A binder to this HxlR family DNA-binding transcriptional regulator from Actinoplanes campanulatus faced a mixed chemical problem. The site was largely helical, with nonpolar side chains lying among lysine, arginine and glutamate. Covering nonpolar surface of this kind sheds water favourably, but burying a charge without a partner is costly.

The target sequence was: MATDILRRVGEKWSVLLLAVLQHGPRSFNQLDRTVEGLSRRILTRTLRALEGDGLISRRPAGDRMEYALTDLGRSLLPLIVAIGEWAFEHAPQIEAARQRGGVR

The starting binder, a nanobody of 113 residues, was: QVQLQESGGGLVQPGGSLRLSCAASGTISGSNALGWYRQAPGKERELVASILFRGFTLYAESVEGRFTISRDNVKNTLYLQMNSLKPEDTAMYYCRDFITESWGQGTQVTVSS

Co-folded model of the target and the binder:
Amino acid sequence: MATDILRRVGEKWSVLLLAVLQHGPRSFNQLDRTVEGLSRRILTRTLRALEGDGLISRRPAGDRMEYALTDLGRSLLPLIVAIGEWAFEHAPQIEAARQRGGVR
Amino acid sequence: QVQLQESGGGLVQPGGSLRLSCAASGTISGSNALGWYRQAPGKERELVASILFRGFTLYAESVEGRFTISRDNVKNTLYLQMNSLKPEDTAMYYCRDFITESWGQGTQVTVSS
């Protein structure tokens, strides 16, 4: 369902892990070092969710397991980037609207 | 190799503001994941803010609404605007490139009356 994928894109740790994996496969320990300060429990849960959605896969690499983007995961990245670019480009307009409309 | 250098730290009174900068020397390999960490005396280093691509930001709960992370891709510079500073923000602040796993050497921020 599209709503479930949109929710995944809104999860901060999911997007960070996808961004890191864009640059190549990583083992669990490499990801743990890369996102220092993210607990291993949260890292495990996030990786399982991404794997369950088919966005990443686990595969053997020598004597260890690595995580890598799937073709599906790679196809999602340009959309995530476009959302970020839209937000960056229109931030002044959004801030101006917040000043005019004011009350939340 | 990417080298990261922070600047902009200093001593400030509570309620004050500082802007930290992190300049990269050498080639940045098109990193889409950058962040700021801090380490207070006697504490573990913690993630303060990160910026993914250009528009996805993550903030620690303790700084949300007060700190703003941004980047200038032309100048290859990462920023952290810190407003409404509190004594608990006192720490050494480090720039992080998640892709290259690079750290800066840190810049000290001290908030005291």

Residues were numbered sequentially along each chain, not by an antibody scheme. All structures were predicted, and every verdict on binding was computed from them rather than measured. Each trial was compared with the parent, the best design up to that point.

In trial 1, L52N and F53S yielded a binder predicted to grip the target far less firmly than the parent. In the parent's CDR2, L52 had rested on target V15 and L16, and F53 had covered V15, A19, I80 and V81. The variant could not be placed reliably. Two small polar side chains probably made poor cover for this nonpolar patch, though their separate effects were unknown.

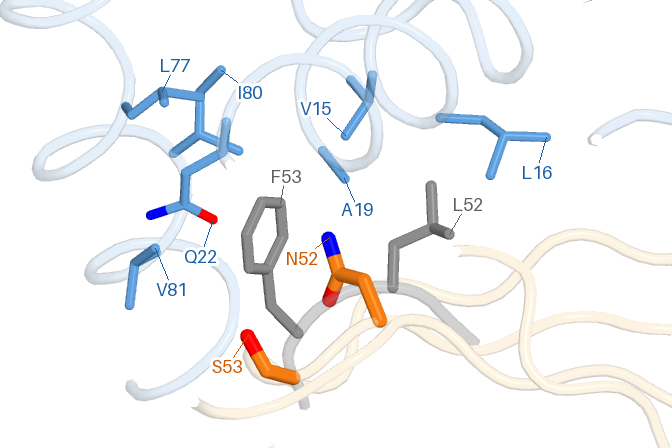
L52N and F53S laid onto the parent's pose near V15, L16, A19, I80 and V81, with old side chains gray, new ones orange and target residues blue. Throughout, dashed lines are the polar contacts of just the one model drawn; some don't hold up in repeat predictions, and the text doesn't count them.

Trial 2 put G55E and F56S into CDR2, giving what was likely a much poorer binder than the parent. G55 had only grazed target G84, while F56 had lain across V9, V15, I80, I83 and G84. No dependable pose emerged. The cost could have come from adding a charged side chain in close quarters, from stripping away nonpolar surface, or from both.

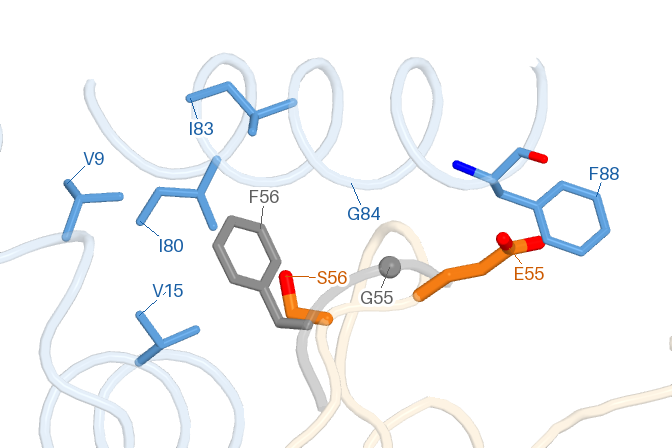
G55E and F56S laid onto the parent's pose, beside target V9, V15, I80, I83, G84 and F88.

In trial 3 the binder was altered by F56L and R96L, and its predicted grip loosened greatly. Leucine kept position 56 nonpolar, but in CDR3 it could not replace the hydrogen bonding from the R96 side chain to the backbone of target R33 and T34. That loss was a plausible cause, although the paired edits and an uncertain pose left the matter open.

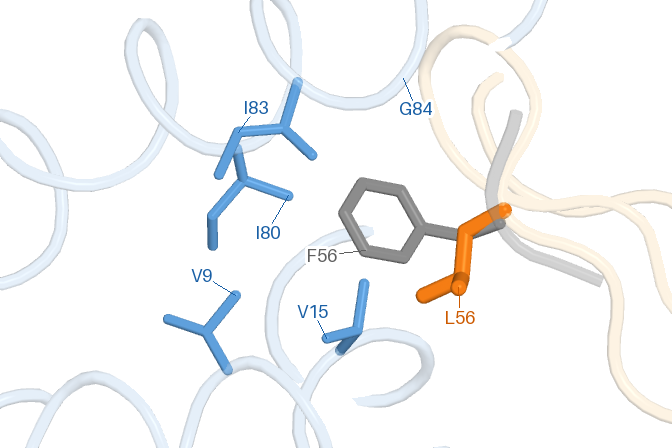
F56L laid onto the parent's pose, with target V9, V15, I80, I83 and G84.

L52P alone, in trial 4, produced a binder expected to hold the target less firmly than the parent. Leucine had contacted target V15 and L16, and where the proline would sit was unclear because the model settled on no trustworthy arrangement. Proline is nonpolar but shorter and restricts the backbone, which may have suited CDR2 poorly with the neighbours it then had.

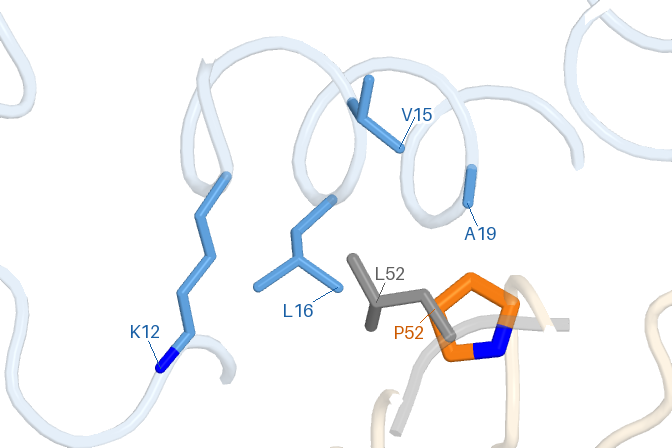
L52P, shown with target K12, V15, L16 and A19.

Trial 5 made the CDR3 edit F98L, and the result was likely a better binder than the parent. F98 had pressed against target L16, T34 and V35, whereas leucine merely brushed R26 and T34. Elsewhere, binder L47 gained a backbone-to-backbone hydrogen bond with target E36, L58 reached L16, and the Y59 backbone bonded to K12. Binder Y37 lost its bond to the E36 backbone, F56 left V9, and I99 left V20. The smaller side chain may have let the whole binder settle differently. F98L was carried forward.

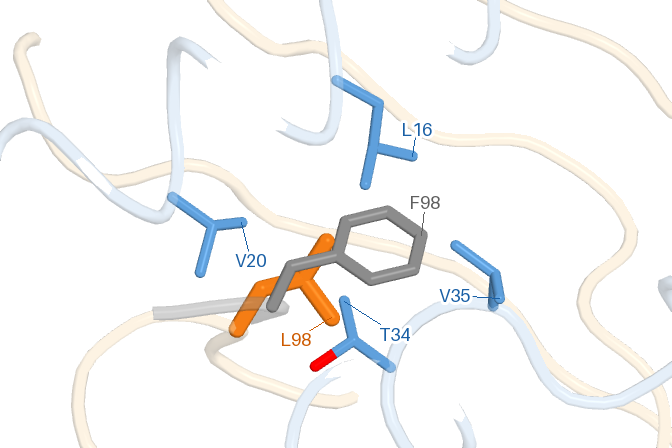
F98L, shown with target L16, V20, T34 and V35.

Trial 6 changed the binder by R54W, which sharply weakened its modelled grip. This CDR2 arginine had lain against target F88, and the tryptophan variant had no reliable pose. An aromatic partner for F88 might have seemed reasonable, but a broad, rigid ring apparently could not stand in for a flexible, positively charged chain.

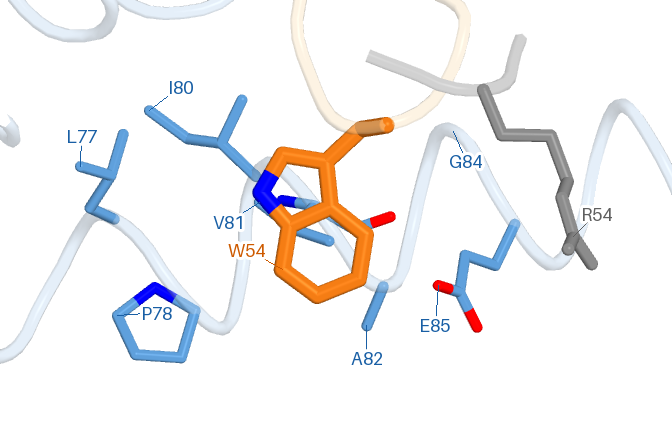
R54W laid onto the parent's pose, near target L77, I80, V81, G84 and E85.

G55Y, in trial 7, gave a binder predicted to grip less firmly than the parent. Glycine had scarcely reached target G84 and F88, while tyrosine packed against G84, E85 and F88. However, the backbone hydrogen bonds from binder Y59 to target K12 and from binder I99 to target R26 disappeared. The added bulk seemed to buy local contact at the expense of the fit elsewhere.

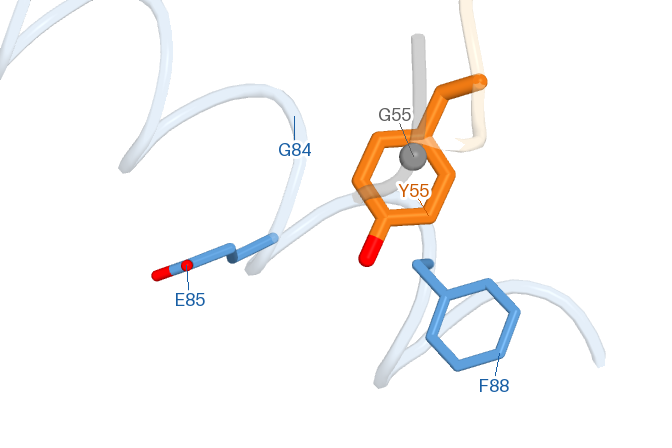
G55Y, shown with target G84, E85 and F88.

With R54I, trial 8 gave what was likely a far poorer binder than the parent. Arginine's contact with target F88 had no clear successor, since the variant could not be positioned with confidence. A compact nonpolar residue had now fared as badly as a large one, suggesting that this position needed arginine's reach or charge.

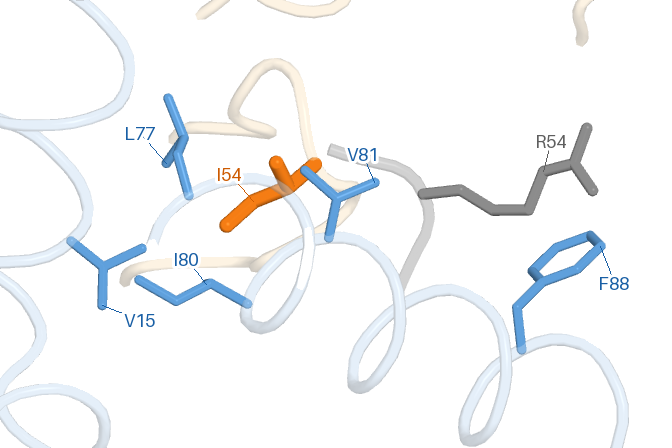
R54I laid onto the parent's pose, with target V15, L77, I80, V81 and F88.

In trial 9 the binder received Y59S and I99T, and its computed grip loosened. At the end of CDR2, S59 kept the backbone hydrogen bond to target K12, which did not require a tyrosine ring. In CDR3, T99 still touched H23 but lacked the backbone bond that I99 had made to R26. That loss may have contributed, though neither edit was tested alone.

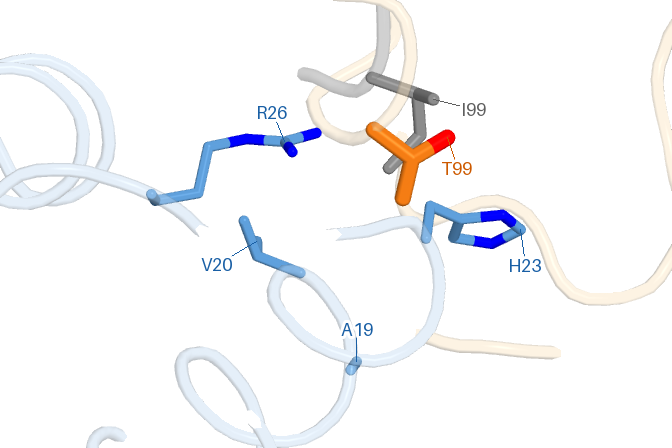
I99T, shown with target A19, V20, H23 and R26.

G55W, in trial 10, yielded a binder expected to hold far less firmly than the parent. Glycine had sat just within reach of target G84 and F88, and with tryptophan no credible pose was found. Together with the tyrosine result, this suggested that there was little room here, or that the loop relied on glycine's backbone freedom.

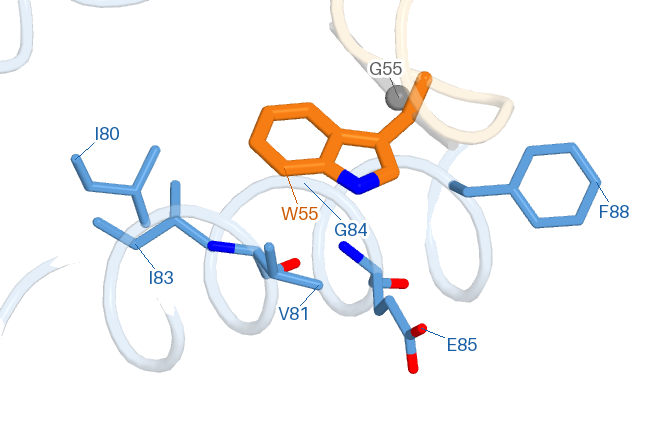
G55W laid onto the parent's pose, beside target I80, V81, G84, E85 and F88.

Trial 11 placed A33I in CDR1, making what was likely a better binder than the parent. Alanine had made no consistent contact, whereas isoleucine reached target A19 and V20. Binder R45 also regained the salt bridge with target E36 seen in the starting design, although binder R96 came close to the like charge of target R33. Filling a nonpolar gap probably outweighed that repulsion. A33I joined F98L in the parent.

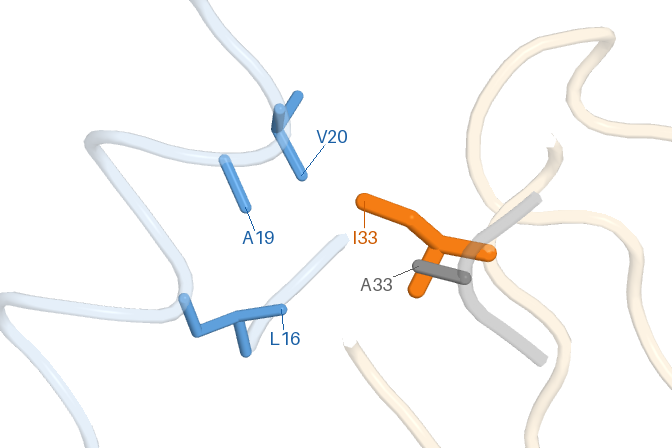
A33I, shown with target L16, A19 and V20.

Trial 12 altered the binder by R54L and E101K, and its predicted grip slackened greatly. In this parent, R54 lay against target E85 and F88 and formed a salt bridge with E85, while CDR3's E101 formed one with target R26. The edits removed one charge and reversed the other, and the pose became uncertain. Lost charge pairing was a reasonable explanation, but the share of each edit was unknown.

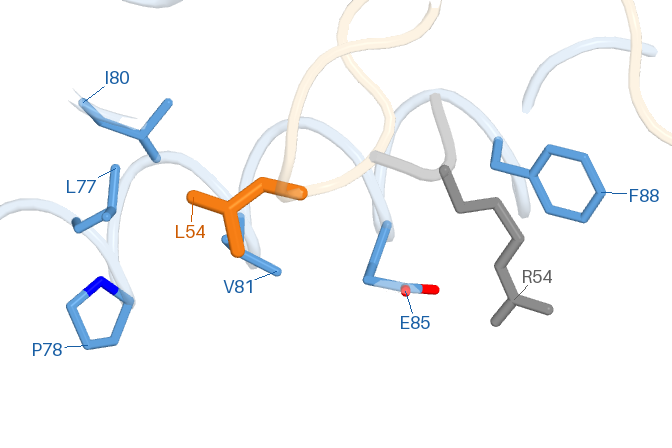
R54L laid onto the parent's pose, near target L77, I80, V81, E85 and F88.

I33F, in trial 13, produced a binder modelled to grip less firmly than the parent. Phenylalanine retained isoleucine's contacts with target A19 and V20 and added L16, but the salt bridge between binder R45 and target E36 was lost. The ring may have overfilled the gap and shifted the binder, so that touching more surface did not mean fitting better.

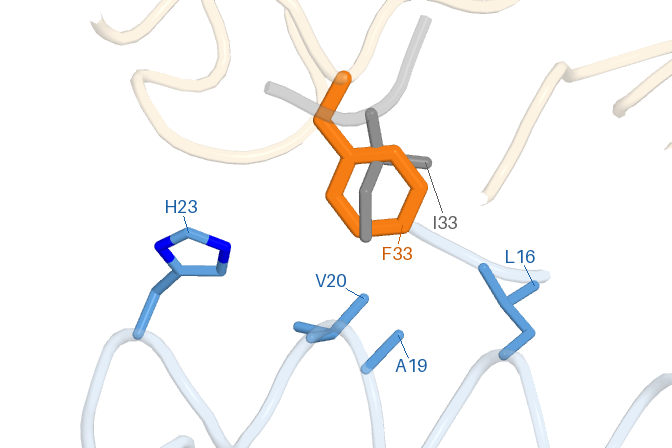
I33F, shown with target L16, A19, V20 and H23.

Trial 14 combined I33Y and F53I, giving what was likely a much poorer binder than the parent. I33 had sat on target A19 and V20, and F53 on V15, I80 and V81. Neither replacement could be located reliably. Tyrosine may have crowded the first patch while isoleucine covered too little of the second, but the pair could not be disentangled.

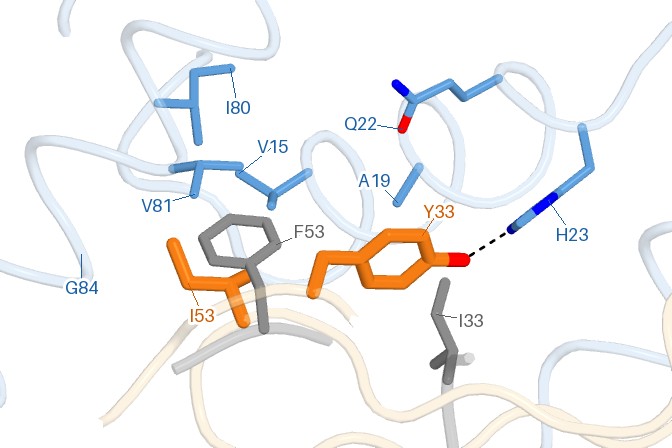
I33Y and F53I laid onto the parent's pose or shown in their own, with target V15, A19, Q22, H23, I80 and V81.

In trial 15 the binder was changed by R54Y, and its expected grip weakened greatly. Arginine had contacted target F88 and paired with E85, whereas tyrosine made no lasting contact. The salt bridge from binder E101 to target R26 vanished too, as did the close approach of binder R96 to target R33. As with the earlier substitutions here, arginine's combination of length and charge seemed hard to replace.

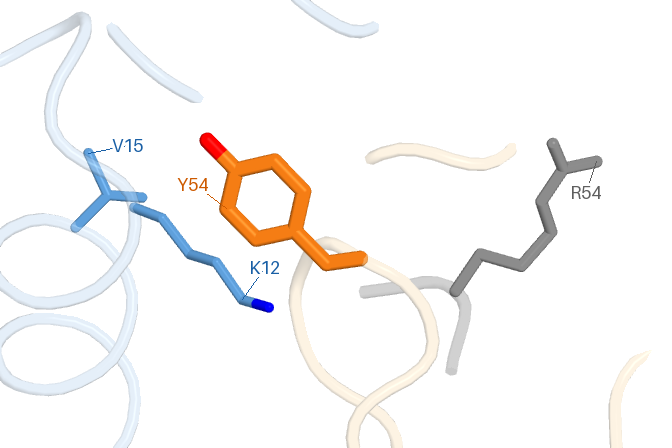
R54Y with the parent laid onto the variant's pose, beside target K12 and V15.

L52P and F56I, in trial 16, yielded a binder predicted to grip more firmly than the parent. P52 kept leucine's contacts with target V15 and L16. I56 rested on G84, where F56 had touched V15 and I80, and the salt bridge from binder E101 to target R26 was lost. These contacts did not explain the gain. L52P had scored worse alone in the starting design, so its effect may have depended on F56I or on the edits adopted since. Both edits were kept.

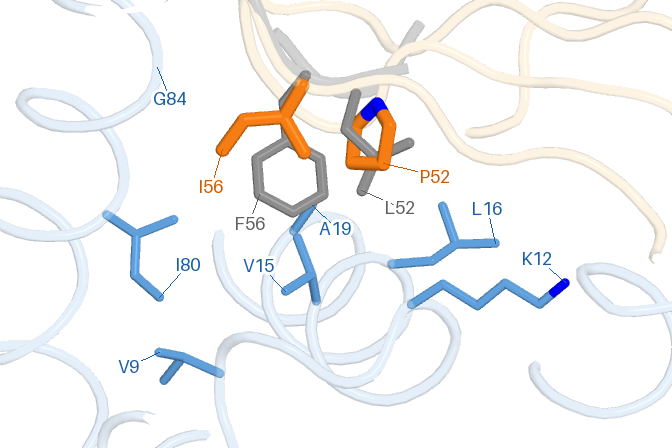
L52P and F56I, shown with target V9, K12, V15, L16, A19, I80 and G84.

That variant was the best overall. It carried A33I, L52P, F56I and F98L, had a confidently modelled interface, and was predicted to bind far better than the start.

Its sequence was: QVQLQESGGGLVQPGGSLRLSCAASGTISGSNILGWYRQAPGKERELVASIPFRGITLYAESVEGRFTISRDNVKNTLYLQMNSLKPEDTAMYYCRDLITESWGQGTQVTVSS

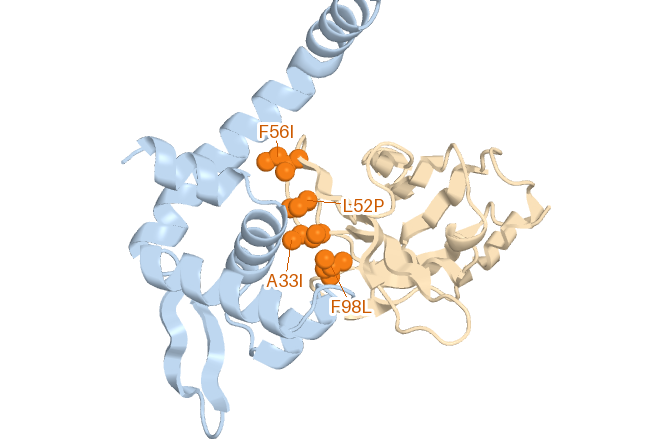
The whole final complex, with the target pale blue, the binder pale orange and the side chains that differed from the start as orange spheres.

The predictions favoured well-fitted nonpolar cover for target V15, L16, A19, V20, I80 and V81. Binder position 33 did best with isoleucine, ahead of alanine or phenylalanine. F53 spanned the patch in the best design, though it was only ever replaced alongside another edit. P52 and I56 were favoured as a pair, and position 98 preferred leucine to phenylalanine.

Around that core, the predictions favoured arginine at binder position 54, against target E85 and F88, and glycine at 55. The best design also kept R45 paired with target E36, R96 bonded to the target's R33 backbone, L47 and L58 on W13, and I99 on H23, with backbone hydrogen bonds from L47 to E36 and Y59 to K12. The changes to avoid were aromatic bulk at 33 or 55, any tested replacement of R54 and, less certainly, small polar residues at 52, 53 or 56.